# Substitutions in a minibinder against prefoldin subunit 2

## The starting design

The starting design was a 67-residue minibinder modelled against prefoldin subunit 2 from Hanseniaspora, using a sequence that may represent only one domain of that protein.

Target sequence: MSAAQFQQKYEVMQQVESRLQNFKKEHEETTLVLNQIEDIRKTKENQKDFDQRKCYRSVGGSLVETTAGEVIPHLNEKLEKLTVLVSELQRDYDELSEEIRQDAIEFQKKNQK

Starting binder: GPQFVLIDEGSDGTVTELYIDGVRADIRRQIRRDDSLTVEARLRGRRVTVTLRREDDRTVVTVEERQ

The two are predicted to dock like this:
Amino acid sequence: MSAAQFQQKYEVMQQVESRLQNFKKEHEETTLVLNQIEDIRKTKENQKDFDQRKCYRSVGGSLVETTAGEVIPHLNEKLEKLTVLVSELQRDYDELSEEIRQDAIEFQKKNQK
Amino acid sequence: GPQFVLIDEGSDGTVTELYIDGVRADIRRQIRRDDSLTVEARLRGRRVTVTLRREDDRTVVTVEERQ
């Protein structure tokens, strides 16, 4: 493996890591919001009235009107999609990381005397 | 910026409860204008201003945080 090929693979791994961290952060933030909505629901005890509560969620940098009853299924669906994306990117990262580790070992063996 | 704002209103249109990303804000005052409502509140000890502005057939919400 050439030094250029090694560097290219490393750059791809860095890009995968960046995307992975971004989706992990989004998953964590979305989970926090959903948990906090559920805590508010418990405090109010009236689930029917809660579902009609006016809410605003971020869409393209703007807060857009919706209801609590509509936003909860939306956030759950978002979490399901993020879970799949994170799992796929984690697998990609792990595979690249192991490939780079093995390449580095082979390079070191060739250059030792 | 905040990802989620929950607002509860009384029958007269005043804001009675305000949550920003699930954290309850302490409402200090409300200023109503023709096309907007401005809510001054504290969130974890920091000052926040939430403005609800009616634009066409929807409401646009902005959140400003001050020190």

All structures and outcomes here were computed, so each verdict on binding is a prediction from a modelled interface, not a measurement.

The binder's first strand lay alongside a target strand, with backbone hydrogen bonds from Val5 to target Tyr56 and from the preceding loop residue Gln3 to target Ser58. Binder Phe4 rested among target Val33, Ile37, Cys55 and Val71, while binder Leu6 and Tyr19 met target Ile40. Binder Asp8 and Glu17 formed salt bridges at a basic patch made by target Lys44 and Arg53. Binder Val5, Ile7, Leu52, Thr59 and Val61 gathered around target Tyr56.

Each candidate was made from, and compared with, the best design so far, called the template. Substitutions always refer to the binder, and target residues are identified as such.

## Val60Leu

Val60Leu was predicted to be tolerated, leaving the design about level with the template. Val60, on the sixth strand, had only grazed target Leu63, and the longer leucine found no persistent partner. The position apparently contributed little in this setting, and the template was retained.

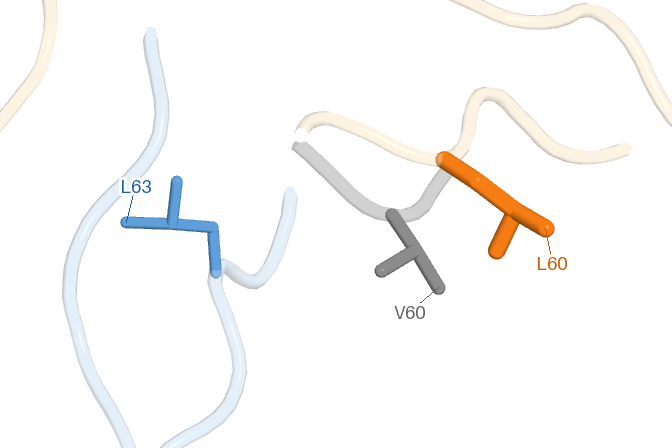
Val60Leu near target Leu63, with the old side chain in gray, the new one in orange and the target in blue. In every panel, a dashed line is a polar contact in that particular model; the description keeps to bonds found in a majority of the models.

## Val61Ala

Val61Ala was predicted to be advantageous and became the template. Alanine kept valine's packing against target Tyr56 and Leu63 and added a backbone hydrogen bond to the latter. Nearby, Thr59 gained backbone pairing and packing with target Glu65. Although valine generally favors strands, trimming it probably let the sixth strand approach closely enough to pair with the target.

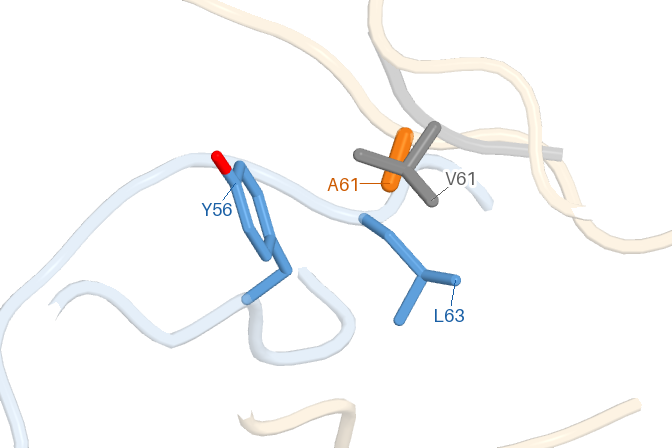
Val61Ala beside target Tyr56 and Leu63.

## Phe4Asp + Ala61Val

The combination Phe4Asp + Ala61Val was predicted to be damaging and was discarded. The candidate could not be placed reliably on the target. Restoring Val61 undid the previous gain and left Asp4 as the only difference from the starting design. A carboxylate is costly to remove from water, so it probably suited the nonpolar patch around target Val33 and Ile37 poorly.

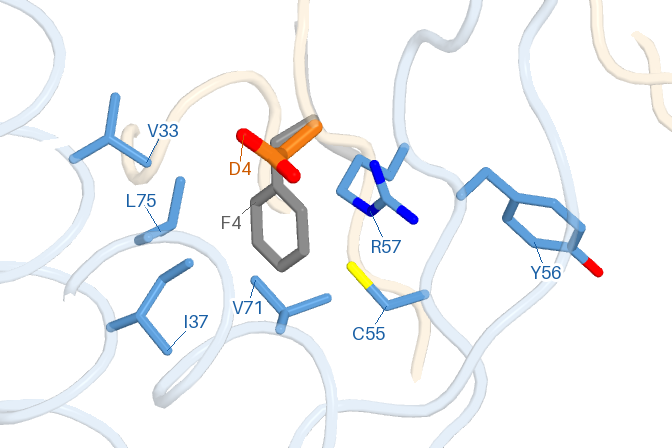
Phe4Asp with target residues including Val33, Ile37, Cys55 and Val71.

## Asp8Tyr

Predicted to be advantageous, Asp8Tyr was carried forward. Aspartate, on the first strand, had formed salt bridges with target Lys44 and Arg53 in the template, whereas tyrosine packed against both. Lysine and arginine carry their charges on long hydrocarbon stems, and covering these with a ring may have been worth more than the ion pairs.

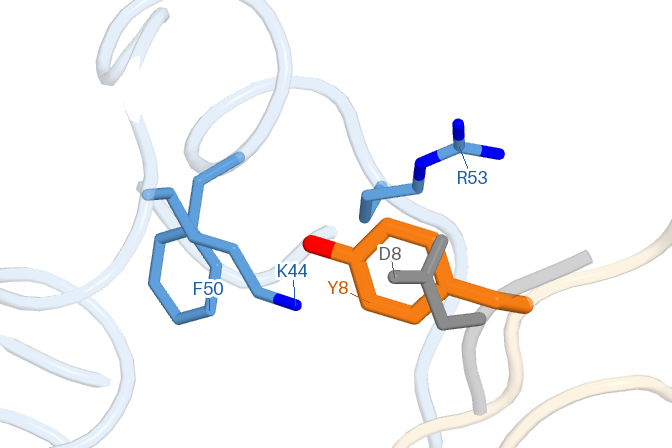
Asp8Tyr among target Lys44, Phe50 and Arg53.

## Leu52Phe + Thr59Asn + Val60Leu

Together, Leu52Phe + Thr59Asn + Val60Leu were predicted to be advantageous, and all three entered the template. Phe52, on the fifth strand, maintained the contact with target Tyr56, now between two aromatic residues. Asn59 gave up threonine's contact with that tyrosine but packed against target Glu65 and remained hydrogen-bonded to it. Leu60 reached target Val64.

Elsewhere, Ile7 and Glu9 gained packing with target Lys54, Tyr19 hydrogen-bonded to target Lys44, and Phe4 lost touch with target Val71. Val60Leu had been neutral alone in the starting design, but the individual contributions here could not be separated.

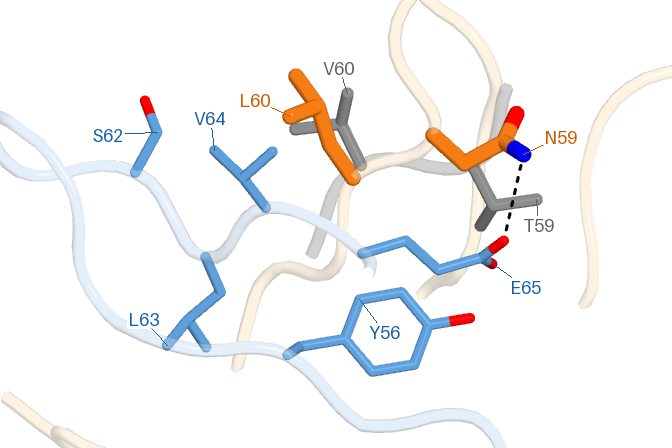
Thr59Asn and Val60Leu alongside target Tyr56, Leu63, Val64 and Glu65.

## Leu6Gln + Asp21Asn + Phe52Met

Leu6Gln + Asp21Asn + Phe52Met was predicted to be damaging, so the template stood. On the first strand, Gln6 kept leucine's contact with target Cys55 but lost target Phe50. Loop residue 21 lost its hydrogen bond to target Gln36, while Met52 still met target Tyr56. Ile7, Glu9 and Tyr19 also shed contacts. Placing a polar amide on a nonpolar surface was one plausible cost.

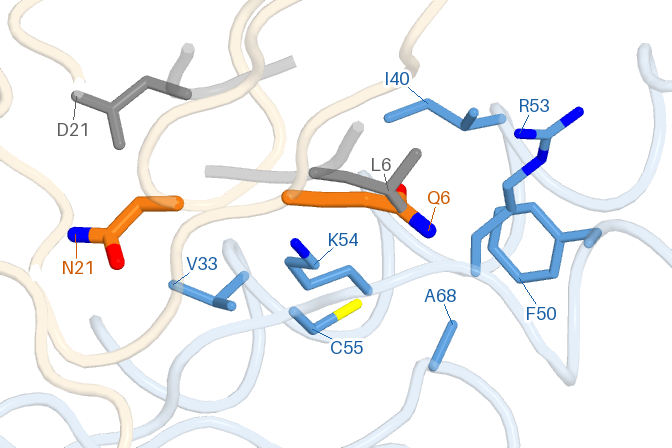
Leu6Gln and Asp21Asn with target Val33, Ile40, Phe50 and Cys55.

## Phe4Met + Ala61Tyr

The pair Phe4Met + Ala61Tyr was predicted to be damaging and was set aside. Methionine preserved most of phenylalanine's packing, apart from target Ile40. Tyr61 retained alanine's contacts and added a hydrogen bond to target Glu65. However, Asn59 lost its backbone pairing with that glutamate, and Leu60 left target Val64. The bulky ring may have disturbed the sixth strand, and new hydrogen bonds from Gln3 did not rescue the candidate.

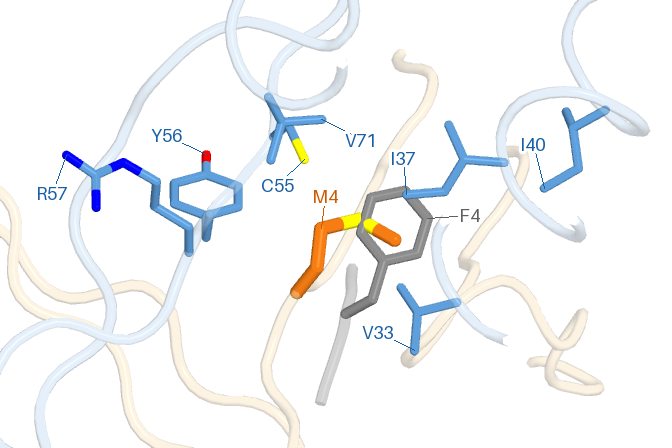
Phe4Met among target Val33, Ile37, Ile40 and Cys55.

## Gly22Leu

On its own, Gly22Leu was predicted to be severely damaging and was rejected. The loop glycine had made only glancing contact with target Gln36 and Ile40, yet its replacement left no dependable model of the complex. Contacts did not explain this. Glycine can adopt backbone angles unfavorable to other residues, and the loop may have needed that freedom.

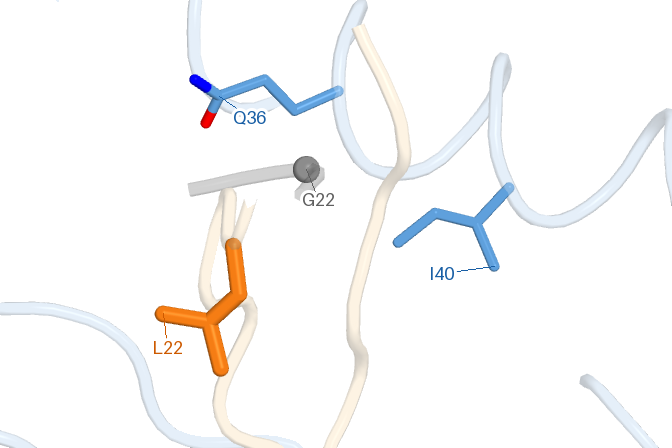
Gly22Leu, with the variant superimposed on the template's pose, near target Gln36 and Ile40.

## Ile7Val + Tyr8His + Phe52Tyr

A damaging effect was predicted for Ile7Val + Tyr8His + Phe52Tyr, which was not kept. Val7 preserved backbone pairing with target Lys54 but no longer reached target Tyr56. Where Tyr8 had spanned target Lys44, Phe50 and Arg53, histidine met only the arginine. Tyr52 packed much as phenylalanine had. The smaller first-strand side chains probably covered too little surface.

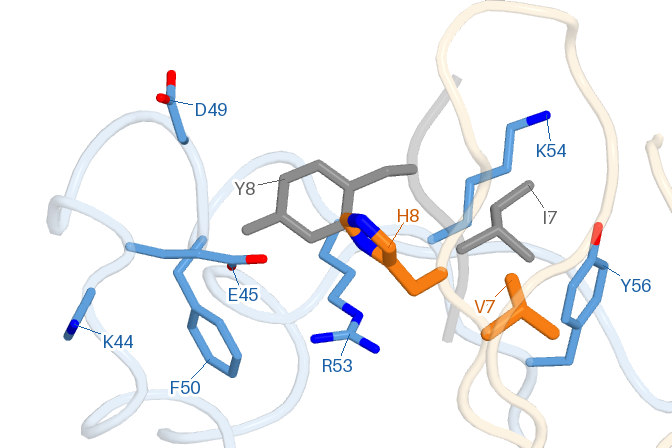
Ile7Val and Tyr8His with target Lys44, Phe50, Arg53, Lys54 and Tyr56.

## Ile7Tyr + Ala61Phe

Ile7Tyr + Ala61Phe was predicted to be strongly damaging and went no further. Both original residues had paired with the target backbone while touching target Tyr56. With two large rings in their place, the binder had no credible position. Crowding around that tyrosine was a possible cause, although neither substitution was tested alone.

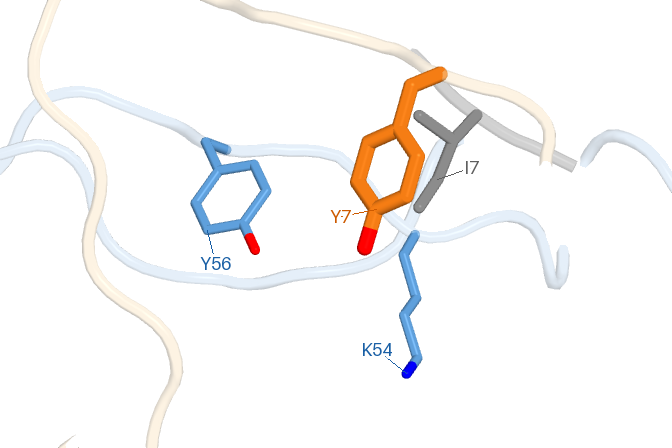
Ile7Tyr beside target Lys54 and Tyr56.

## Gln3Met + Phe4Ala

Gln3Met + Phe4Ala was predicted to be highly advantageous and became the template. Met3 retained the backbone hydrogen bond to target Ser58 and added packing against target Glu29, Thr30 and Val33 on a helix. Ala4 only brushed the patch that phenylalanine had occupied. Asp21 gained contact with target Val33, while Tyr19 lost its hydrogen bond to target Lys44.

Packing thus shifted from position 4 to position 3. Removing the ring may have helped the flexible methionine settle against the helix, but the gain could be assigned only to the pair.

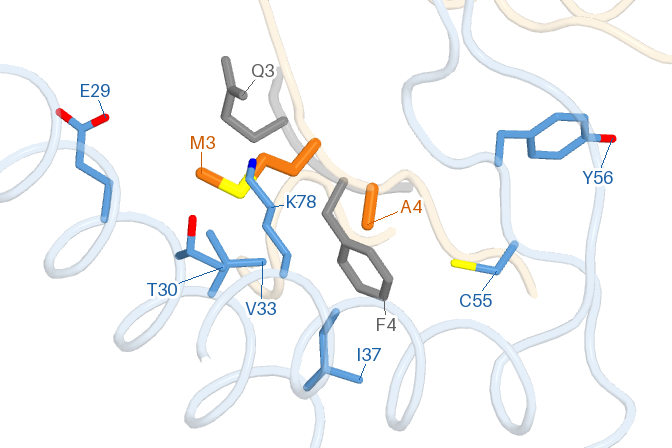
Gln3Met and Phe4Ala with target Glu29, Thr30, Val33, Ile37 and Cys55.

## Met3Asp + Val5Ile + Tyr8Asp

Predicted to be severely damaging, Met3Asp + Val5Ile + Tyr8Asp was discarded. Asp3 exchanged methionine's helix packing for a salt bridge with target Lys78, and Asp8 lost tyrosine's contacts with target Lys44 and Phe50. Ile5 added packing against target Tyr56 and Leu63, and Glu17 gained a salt bridge to target Arg53. These additions apparently could not replace the coverage lost at positions 3 and 8.

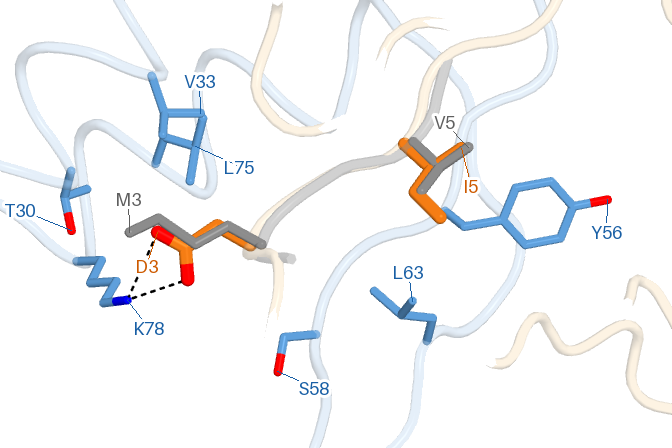
Met3Asp and Val5Ile with target Thr30, Val33, Tyr56, Leu63 and Lys78.

## Val23Leu + Phe52Ile + Leu60Ala

The candidate carrying Val23Leu + Phe52Ile + Leu60Ala was dropped, its substitutions predicted to be very damaging. No trustworthy arrangement of the complex emerged. In the template, loop residue Val23 had scarcely reached target Gln36, whereas Phe52 and Leu60 lay against target Tyr56 and Val64, respectively. Shrinking those two side chains may have removed useful support, though an effect on the loop was also possible.

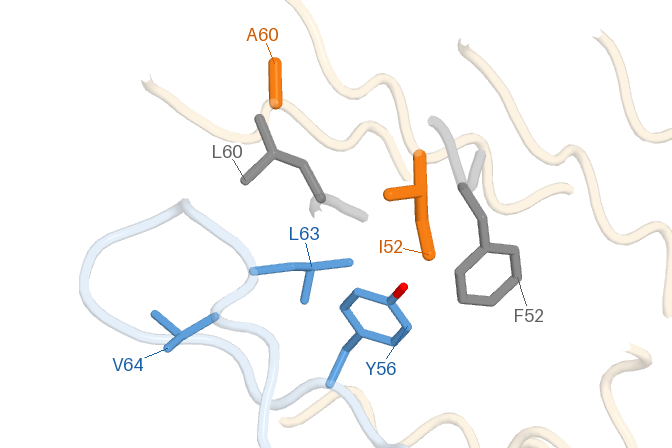
Phe52Ile and Leu60Ala near target Tyr56, Leu63 and Val64.

## Ile7Glu + Ala61Leu

For Ile7Glu + Ala61Leu, the predicted effect was strongly damaging, and the template was unchanged. The binder's placement became too uncertain to assign contacts. Glutamate introduced charge where isoleucine had covered target Lys54 and Tyr56, and leucine added bulk where alanine had paired with target Leu63. Either could have upset the strand pairing.

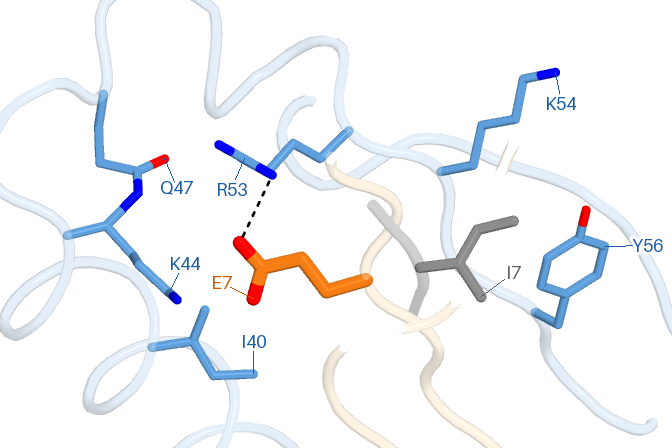
Ile7Glu with target residues including Arg53, Lys54 and Tyr56.

## Arg44Leu + Ala61Arg

Arg44Leu + Ala61Arg was predicted to be highly damaging and was rejected. Binder position 44, in a loop, had little target contact before or after. Arg61 merely skimmed target Leu63, losing alanine's packing and backbone hydrogen bond, and Asn59 lost its hold on target Glu65. This suggested that the long, charged side chain had pried the sixth strand away.

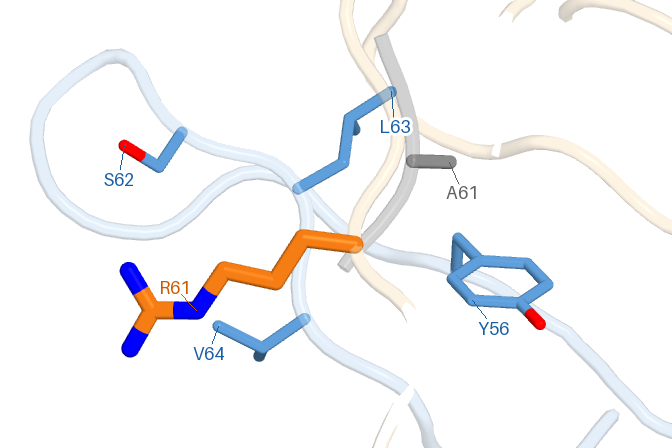
Ala61Arg beside target Tyr56, Ser62, Leu63 and Val64.

## Glu17Arg + Ala61Val + Val63Arg

Taken together, Glu17Arg + Ala61Val + Val63Arg were predicted to be severely damaging, and none was kept. The binder sat differently on the target. On the second strand, Arg17 replaced glutamate's salt bridge to target Lys44 with one to target Asp39, also contacting target Ile40 and Thr43. Neither Val61 nor Arg63, at a previously marginal position, made lasting contact. Charge reversal and a poorer sixth-strand fit may both have encouraged the shift.

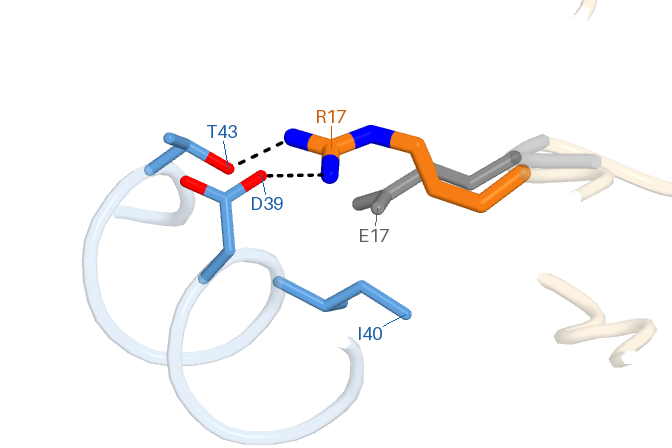
Glu17Arg, with the old binder superimposed on the new pose, near target Asp39, Ile40 and Thr43.

## Met3Asp + Tyr8Asp + Tyr19Val

Met3Asp + Tyr8Asp + Tyr19Val was predicted to be very damaging and was not adopted. Asp3 again traded helix packing for a salt bridge to target Lys78, and Asp8 hardly reached target Arg53. Val19, on the second strand, still packed against target Ile40. Both candidates containing these two aspartates fared poorly, which implicated the pair without distinguishing between them.

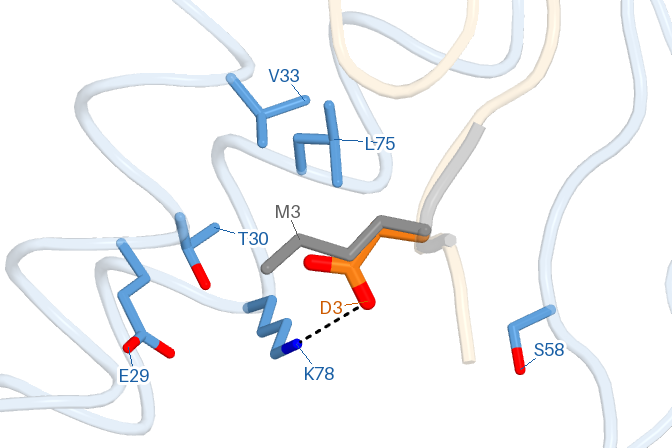
Met3Asp with target Glu29, Thr30, Val33, Ser58 and Lys78.

## The final design

The best design overall carried Gln3Met + Phe4Ala + Asp8Tyr + Leu52Phe + Thr59Asn + Val60Leu + Val61Ala. It was predicted to be far better than the starting design, and its interface was modelled with confidence.

Final binder: GPMAVLIYEGSDGTVTELYIDGVRADIRRQIRRDDSLTVEARLRGRRVTVTFRREDDRNLATVEERQ

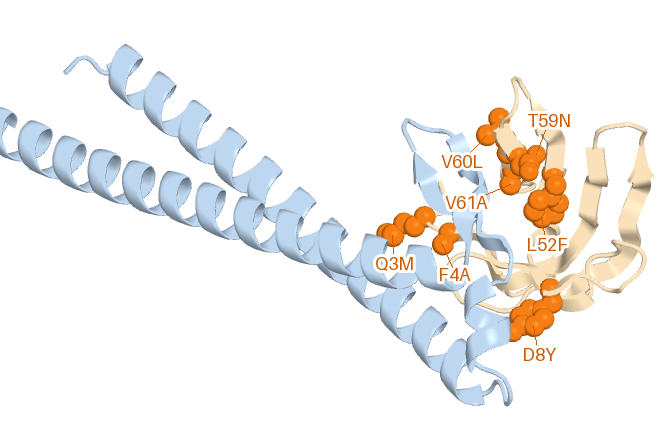
The final complex, with the target in pale blue, the binder in pale orange and side chains that differ from the start as orange spheres.

## What this target wants from a binder

The predictions favored backbone pairing along two target segments: binder positions 3, 5 and 7 with target Ser58, Tyr56 and Lys54, and binder positions 59 and 61 with target Glu65 and Leu63. Alanine was preferred at position 61. Every candidate that enlarged it fared worse, although each also carried other substitutions.

Around this framework, the models favored broad packing. Tyrosine outperformed aspartate at position 8, even beside basic target residues. Met3 against the helix was favored together with Ala4, as was the group of aromatic Phe52, hydrogen-bonding Asn59 and nonpolar Leu60. Hydrophobic Leu6 and Ile7 covered the surface around target Phe50 and Tyr56, supported by Tyr19 on target Ile40 and by salt bridges from Glu9 and Glu17 to target lysines.

The predictions argued against replacing Gly22 with leucine and, on the less direct evidence of combined substitutions, against bulk at position 61, aspartate at positions 3 or 4, and polar replacements at positions 6 and 7. Above all, they favored preserving close strand pairing and packing over trading either for a new salt bridge.